Fitting a minibinder to a DUF4369 domain-containing protein

This site, on a DUF4369 domain-containing protein from Flavobacteriaceae, poses a mixed chemical problem. It offers aromatic rings that prefer to be out of water, alongside backbone groups and charged side chains that give up water at a cost. A binder has to cover the rings without leaving their polar neighbours short of partners. All structures and binding outcomes here are computational estimates, and none has been measured.

The target sequence is: MKKAFRSFRFIILIFILVGWPHESIAQNGFQEGYVVTKTNDTLYGVVRDRKLGAFAKLYKKIKFKGKKGKSRYAAKDLIAYKNGDITFEIMKTTRTGQFFNQQLQLSDSGDYEFFKVIHKGNVSYYMLEFEDADSGHIDGNAYFKKENEDILIRINQGVFGLKRKKLARYFSDYPELSQRILNKQLNSPLEIVRFYNTWKIDN

The starting minibinder, with 79 residues and four helices, is: QDNLSIEELERELEKQLRAVLRRDGLDPNDPAGKKEAIRRLRSSISERFRRQVLEQAAADKGPEDWSDAEQDVVRVLRQ

Predicted structure:
């Protein structure tokens, strides 16, 4: 009789511990991640994405749950955040440039924006998401940024395609890559940026 | 707003080209299909919108950086 009650208590405790973290984390759009605050402190916890369900809605703040409680962060409050496998970096930018050659400039007078990180390296690949009111979808603009430059260049124009001459000049220190872009041997921005960054390490 | 920003103008132009592709069953990944959709674009847009596109295109200092499709669009809209 006494031995059976002791064994039962241990079983209940094990089930309670095993059952909590995974299911709670997955609910209500929260995923494991972190935030990086303006003081460069990394806080680990769960983060709710700015995109919700089937609605084409981008909220201006993320929600964070950490050991010290709940917080909501606007872009101006963060350097970066991670939601599951996706990292966002915050940059303050203005739109500059001309027709079919729009770009973003880092600027003290700009707006804080959440840039989805597709790839990091000597050249980084970002997506700036926006609500498309006409389609009811979240869409995005693709940019490349060189590590030590203040400019994010626009790399394609949707259905108009990849800006190949611009990209070939952008990567002119790697002539073989530039030629493959011009000759349509490379069409993927992700492959292009990966080839460049791998090459740049040794060159 | 009466006039579109450059970003809004570019986005609207892309939407109009996608609408022509969808309406006419043209494949955006086929160069011939895209070229035909660009040819039809002029009749799908208002004269006011056409003028805004051409005004911005004329102000551009770097049209050599445009994609082939972007150059074709401007050529078609000019006649």

Every residue named with a number below 80 belongs to the binder, and every higher number to the target. Two target patches meet the starting design. Phe99 and Phe100 lie against binder residues including Ile6, Glu10, Val53 and Trp66, while Val159 and Phe160 lie against Leu13, Glu14, Leu17 and helix 4. Each trial modifies the reference, meaning the best design so far, which is initially this starting sequence.

Trial 1 changes Glu10 to Pro, Pro28 to Met, Trp66 to Tyr and Glu70 to His, and the set is predicted to be tolerated. Position 10, in helix 1, loses its hydrogen bonds to Gln157 and the Phe100 backbone. Loop residue 66 loses its bond to the Phe99 backbone, and position 70 its salt bridge with Lys163. All still rest on target rings, which may explain the tolerance. Residue 28 only grazes Val159 either way.

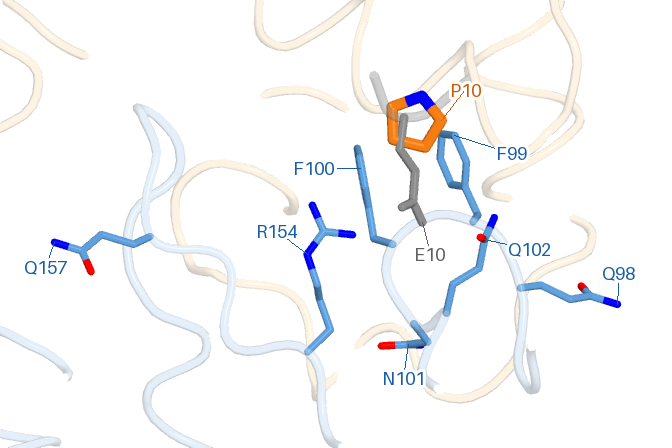
Glu10 to Pro near target Phe99, Phe100 and Gln157, with the old side chain gray, the new one orange and target residues blue. The close-ups each come from a single predicted structure, whose polar contacts are dashed; the text follows the consensus of the predictions, so the two can differ.

Trial 2 changes Glu14 to Asn in helix 1 and ranks level with the reference. The shorter, neutral side chain stops packing against Gly158 and Val159, but still touches Phe160 and hydrogen-bonds to the Val159 backbone. A negative charge seems unnecessary here.

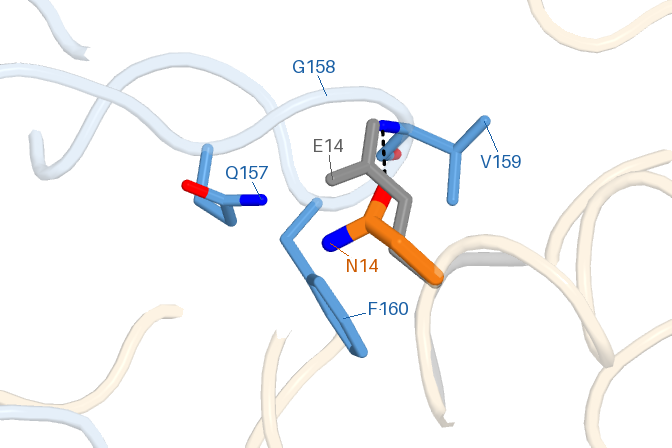
Glu14 to Asn beside target Gly158, Val159 and Phe160.

Trial 3 combines Glu14 to Phe, Leu17 to Ala, Gln56 to Tyr and Asp65 to Glu, and the variant is far less likely to bind, by the model. In the reference, residues 14 and 17 cover Val159 and Phe160, Gln56 touches Phe99, and Asp65 pairs with Arg169. The variant cannot be placed reliably, so its contacts are unknown. Removing leucine's hydrophobic bulk is a plausible cause, though no substitution is isolated.

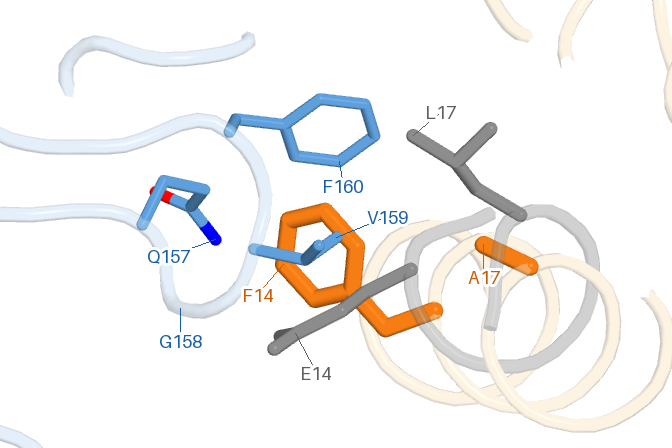
Glu14 to Phe and Leu17 to Ala, laid onto the reference pose near target Val159 and Phe160.

In trial 4, Val53 to Phe in helix 3 leaves the ranking essentially unchanged. Valine touches Phe99, and the larger ring reaches Phe100 as well. Meanwhile Glu10 loses its contact with Phe99 and its bond to the Phe100 backbone but pairs with Arg154, so gains and losses may cancel.

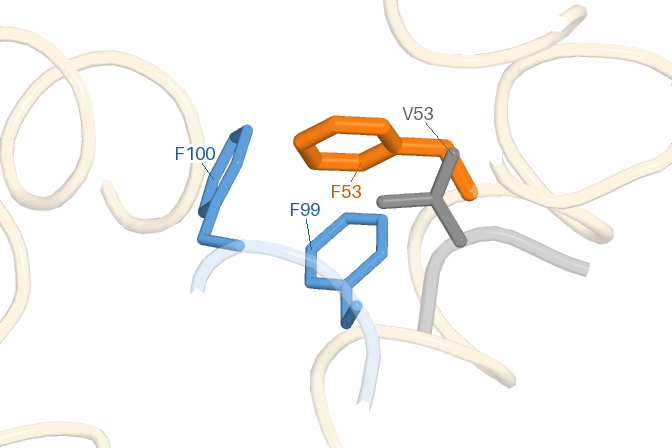
Val53 to Phe beside target Phe99 and Phe100.

Trial 5 makes Asp65 to Glu alone, which is predicted to be tolerated. The longer loop side chain preserves both the salt bridge with Arg169 and the contact with Lys166. Either acid apparently suits this basic patch, which points to the other substitutions as the source of trouble in trial 3.

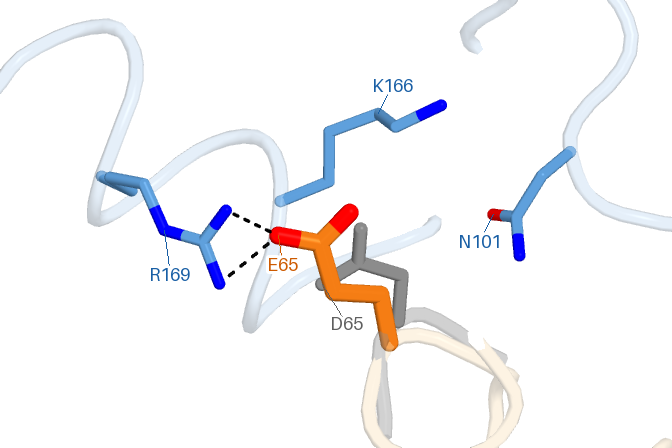
Asp65 to Glu near target Lys166 and Arg169.

Trial 6 brings Glu10 to Asp, Arg18 to Met, Glu70 to Pro and Val73 to Ala, and it underperforms in silico. The binder shifts on the target. Asp10 leaves Phe100 and pairs with Arg95 and Arg154, while residue 18 moves from Val159 to Asp139. Pro70 loses Phe160 and the Lys163 salt bridge, although Ala73 still touches Phe160. Proline lacks a backbone NH and may distort helix 4, but its share of the damage is uncertain.

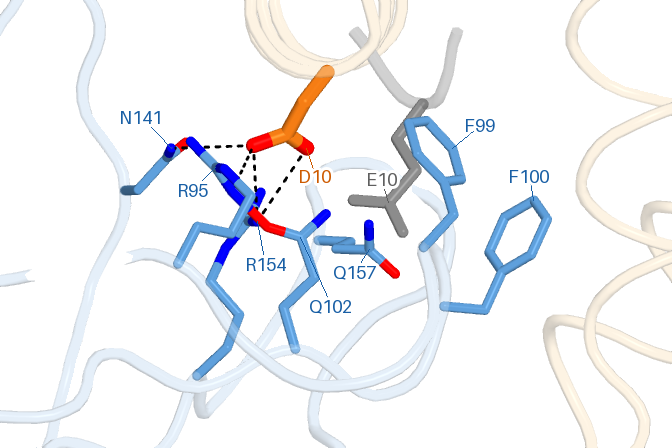
Glu10 to Asp among target Arg95, Phe99, Phe100 and Arg154.

Trial 7 combines Leu13 to Ser, Leu17 to Val, Arg18 to Tyr and Val73 to Ala, and it ranks far worse. The original residues together cover Phe100, Val159 and Phe160, and no trustworthy arrangement emerges for their replacements. Shrinking several side chains around Phe160 at once may remove too much nonpolar surface. As in trial 3, Leu17 is among those shortened.

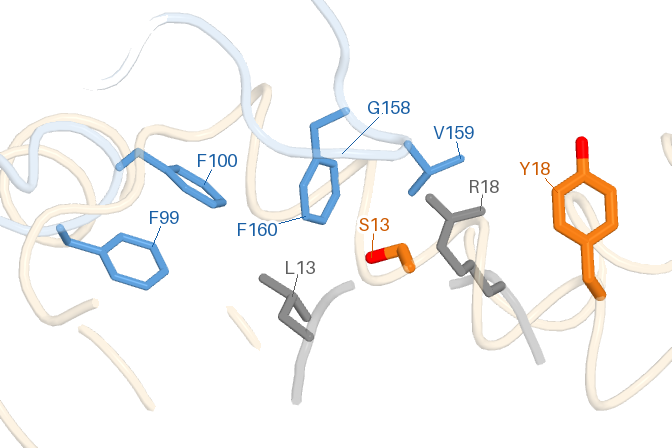
Arg18 to Tyr and Leu13 to Ser, laid onto the reference pose near target Phe100, Val159 and Phe160.

In trial 8, Leu13 to Asn in helix 1 is about as likely to bind as the reference, by the model. Leucine spans Phe100 and Phe160, whereas asparagine touches only Phe160. A polar residue is thus acceptable here, suggesting that polarity at position 13 does not alone explain trial 7.

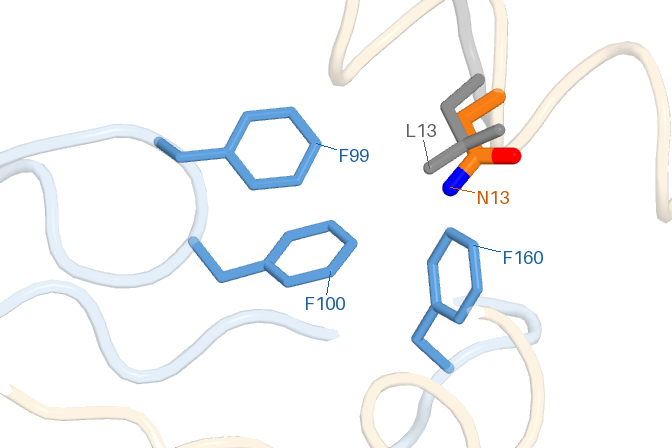
Leu13 to Asn near target Phe100 and Phe160.

Trial 9 changes Asp60 to Ser and is predicted to stabilize the complex. In the loop after helix 3, aspartate simply rests against Gln98, whereas serine hydrogen-bonds to Gln98 and to the Phe99 backbone. A small hydroxyl can both donate and accept hydrogen bonds and is easier to bury than a carboxylate, which probably suits the edge of this aromatic patch. The Ser60 design becomes the reference.

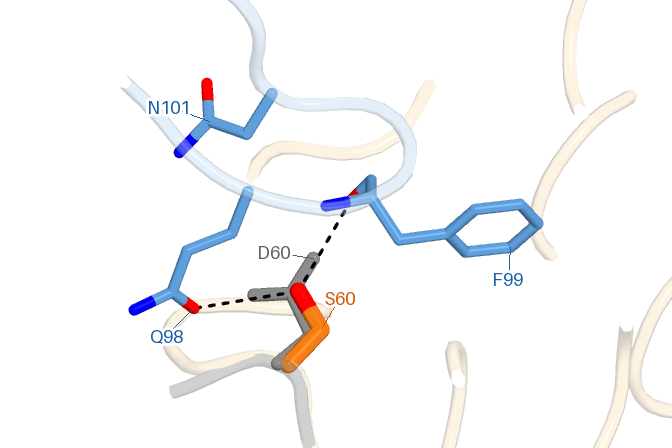
Asp60 to Ser beside target Gln98, Phe99 and Asn101.

Trial 10 repeats Val53 to Phe, now alongside Ser60, and ranks worse. The ring again extends from Phe99 to Phe100, but this time Glu14 leaves Gly158 and Val159 for Gln157. The added bulk may seat the binder differently, though the contacts do not settle the cause. A substitution that is neutral in one background can be costly in another.

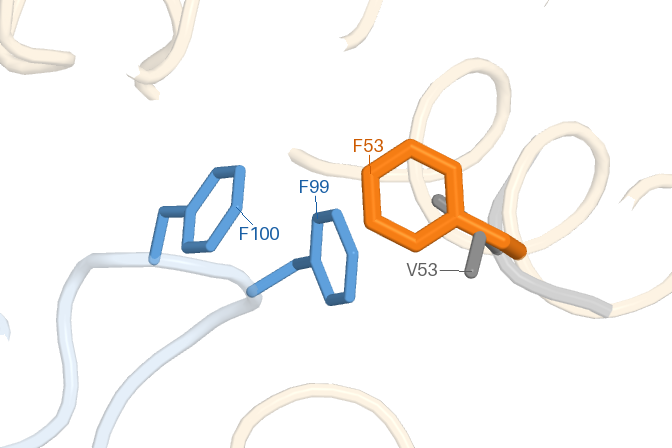
Val53 to Phe next to target Phe99 and Phe100.

Trial 11 makes Ile6 to Leu, Leu21 to Gln, Asp65 to Arg and Asp68 to Gln, a set predicted to be damaging. Leu6 adds Gln98 and Gln102 to its Phe99 contact, and residue 21 stays at the fringe of Val159. However, Arg65 puts a positive charge beside Arg169 where there was a salt bridge, and Gln68 gives up the pairing with Lys184. Poorer charge matching is the likeliest explanation, although these substitutions are not tested separately.

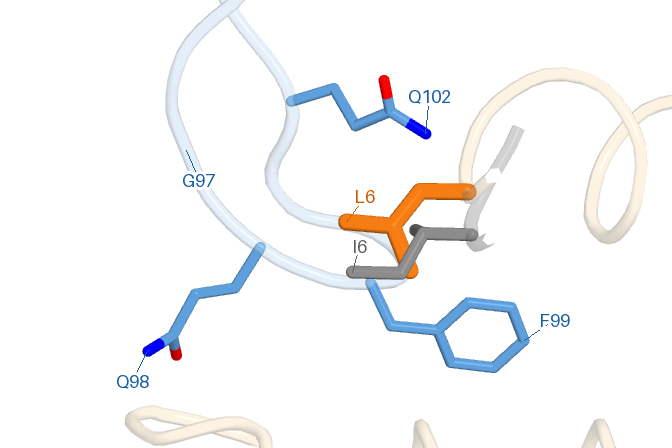
Ile6 to Leu near target Gln98, Phe99 and Gln102.

Trial 12 returns to Glu14 to Asn, with Ser60 present, and performs on a par with the reference in silico. Asparagine keeps the bond to the Val159 backbone and adds another to the Gln157 backbone. Elsewhere Ser67 loses its bond to the Phe160 backbone, possibly offsetting the gain.

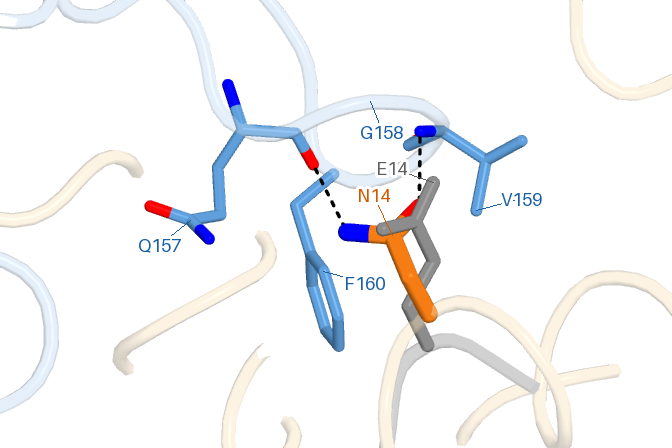
Glu14 to Asn beside target Gln157, Gly158, Val159 and Phe160.

In trial 13, Ala69 to Ser in helix 4 is predicted to be neutral. Both small side chains lie against Phe160, so the added hydroxyl appears to fit without contributing much.

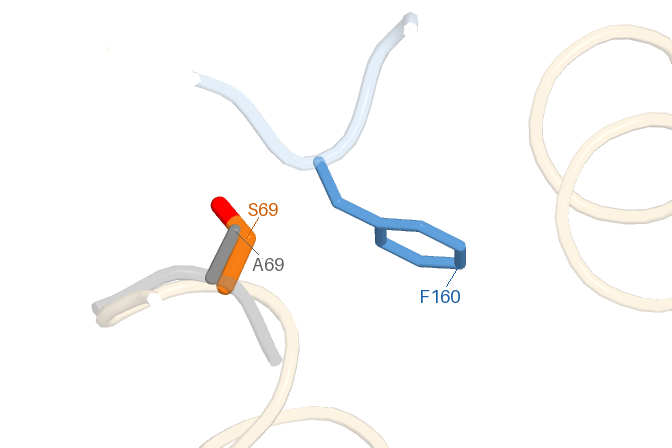
Ala69 to Ser beside target Phe160.

Trial 14 changes Glu14 to Leu and ranks about the same as the reference. Leucine retains the packing against Gly158 and Phe160 but loses Val159, including the backbone hydrogen bond. That bond seems dispensable, or else nonpolar contact makes up for it.

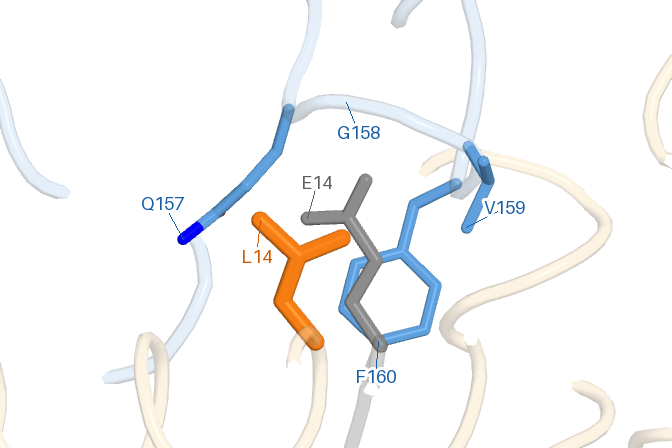
Glu14 to Leu beside target Gly158, Val159 and Phe160.

In trial 15, Lys15 to Arg in helix 1 is predicted to neither stabilize nor destabilize the complex. Arginine loses lysine's close packing against Asp134 but keeps the salt bridge, suggesting that either positive side chain serves.

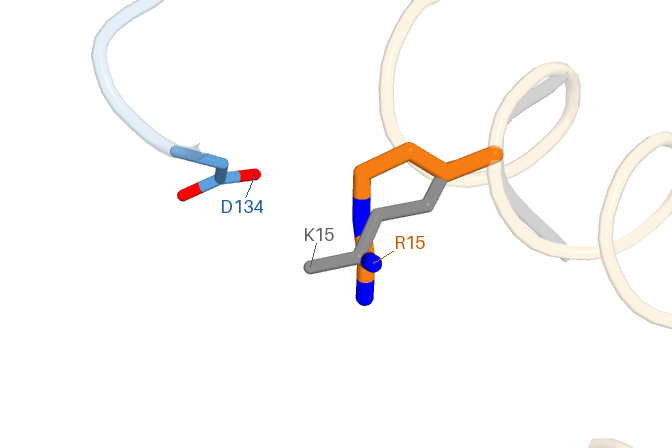
Lys15 to Arg beside target Asp134.

Trial 16 combines Glu14 to Asp, Arg18 to Phe, Lys61 to Thr and Val73 to Ala, and it outperforms the reference in silico. Asp14 packs less widely but keeps Gly158 and the bond to the Val159 backbone. Phe18 takes over from arginine against Val159. Thr61 stops packing against Gln98 while still bonding to it through its own backbone, and Ala73 stays on Phe160. A nonpolar ring plausibly suits Val159 better than a charged side chain, but the credit belongs to the group, and all four substitutions are carried forward.

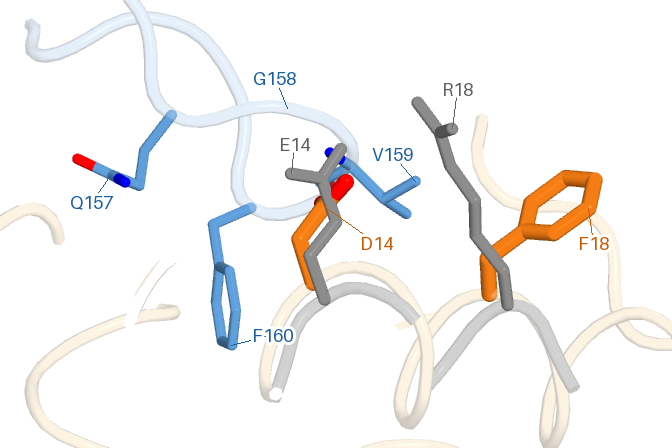
Glu14 to Asp and Arg18 to Phe near target Gly158, Val159 and Phe160.

The best design overall carries Asp14, Phe18, Ser60, Thr61 and Ala73. It ranks far better than the start, and its interface is predicted with confidence. Its sequence is: QDNLSIEELERELDKQLFAVLRRDGLDPNDPAGKKEAIRRLRSSISERFRRQVLEQAAASTGPEDWSDAEQDAVRVLRQ

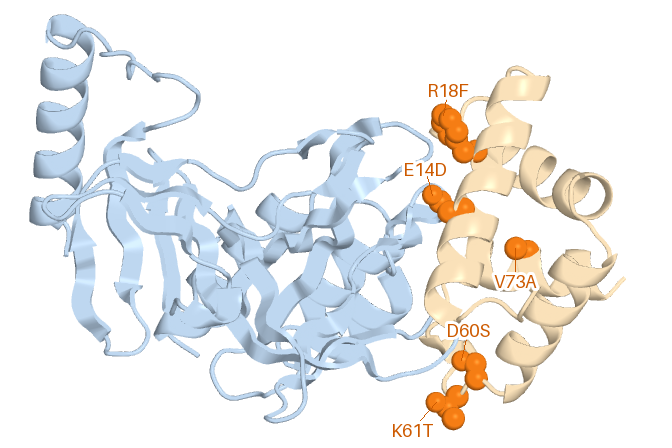
The final complex, with the target pale blue, the binder pale orange and side chains that differ from the start as orange spheres.

The predictions favor a binder that covers both hydrophobic patches. Ile6, Glu10, Val53, Gln56, Ala57 and Trp66 surround target Phe99 and Phe100. Leu17, Phe18, Leu21, Ala69 and Ala73 cover Val159 and Phe160, while Leu13 and Glu70 span the two patches. Leucine looks worth keeping at position 17, although it is never changed alone. The clearest single gain is serine at 60, small, neutral and bonded to the Phe99 backbone. Position 14 is permissive, accepting Glu, Asn, Leu and, in combination, Asp.

Around the rim, the predictions favor complementary charges: an acid at 65 facing target Arg169, and a base at 15 facing Asp134. They argue against phenylalanine at 53 once Ser60 is present. With less certainty, because the evidence comes from grouped substitutions, they also argue against a positive charge at 65, proline within helix 4, and trimming several hydrophobic side chains around target Phe160 at once.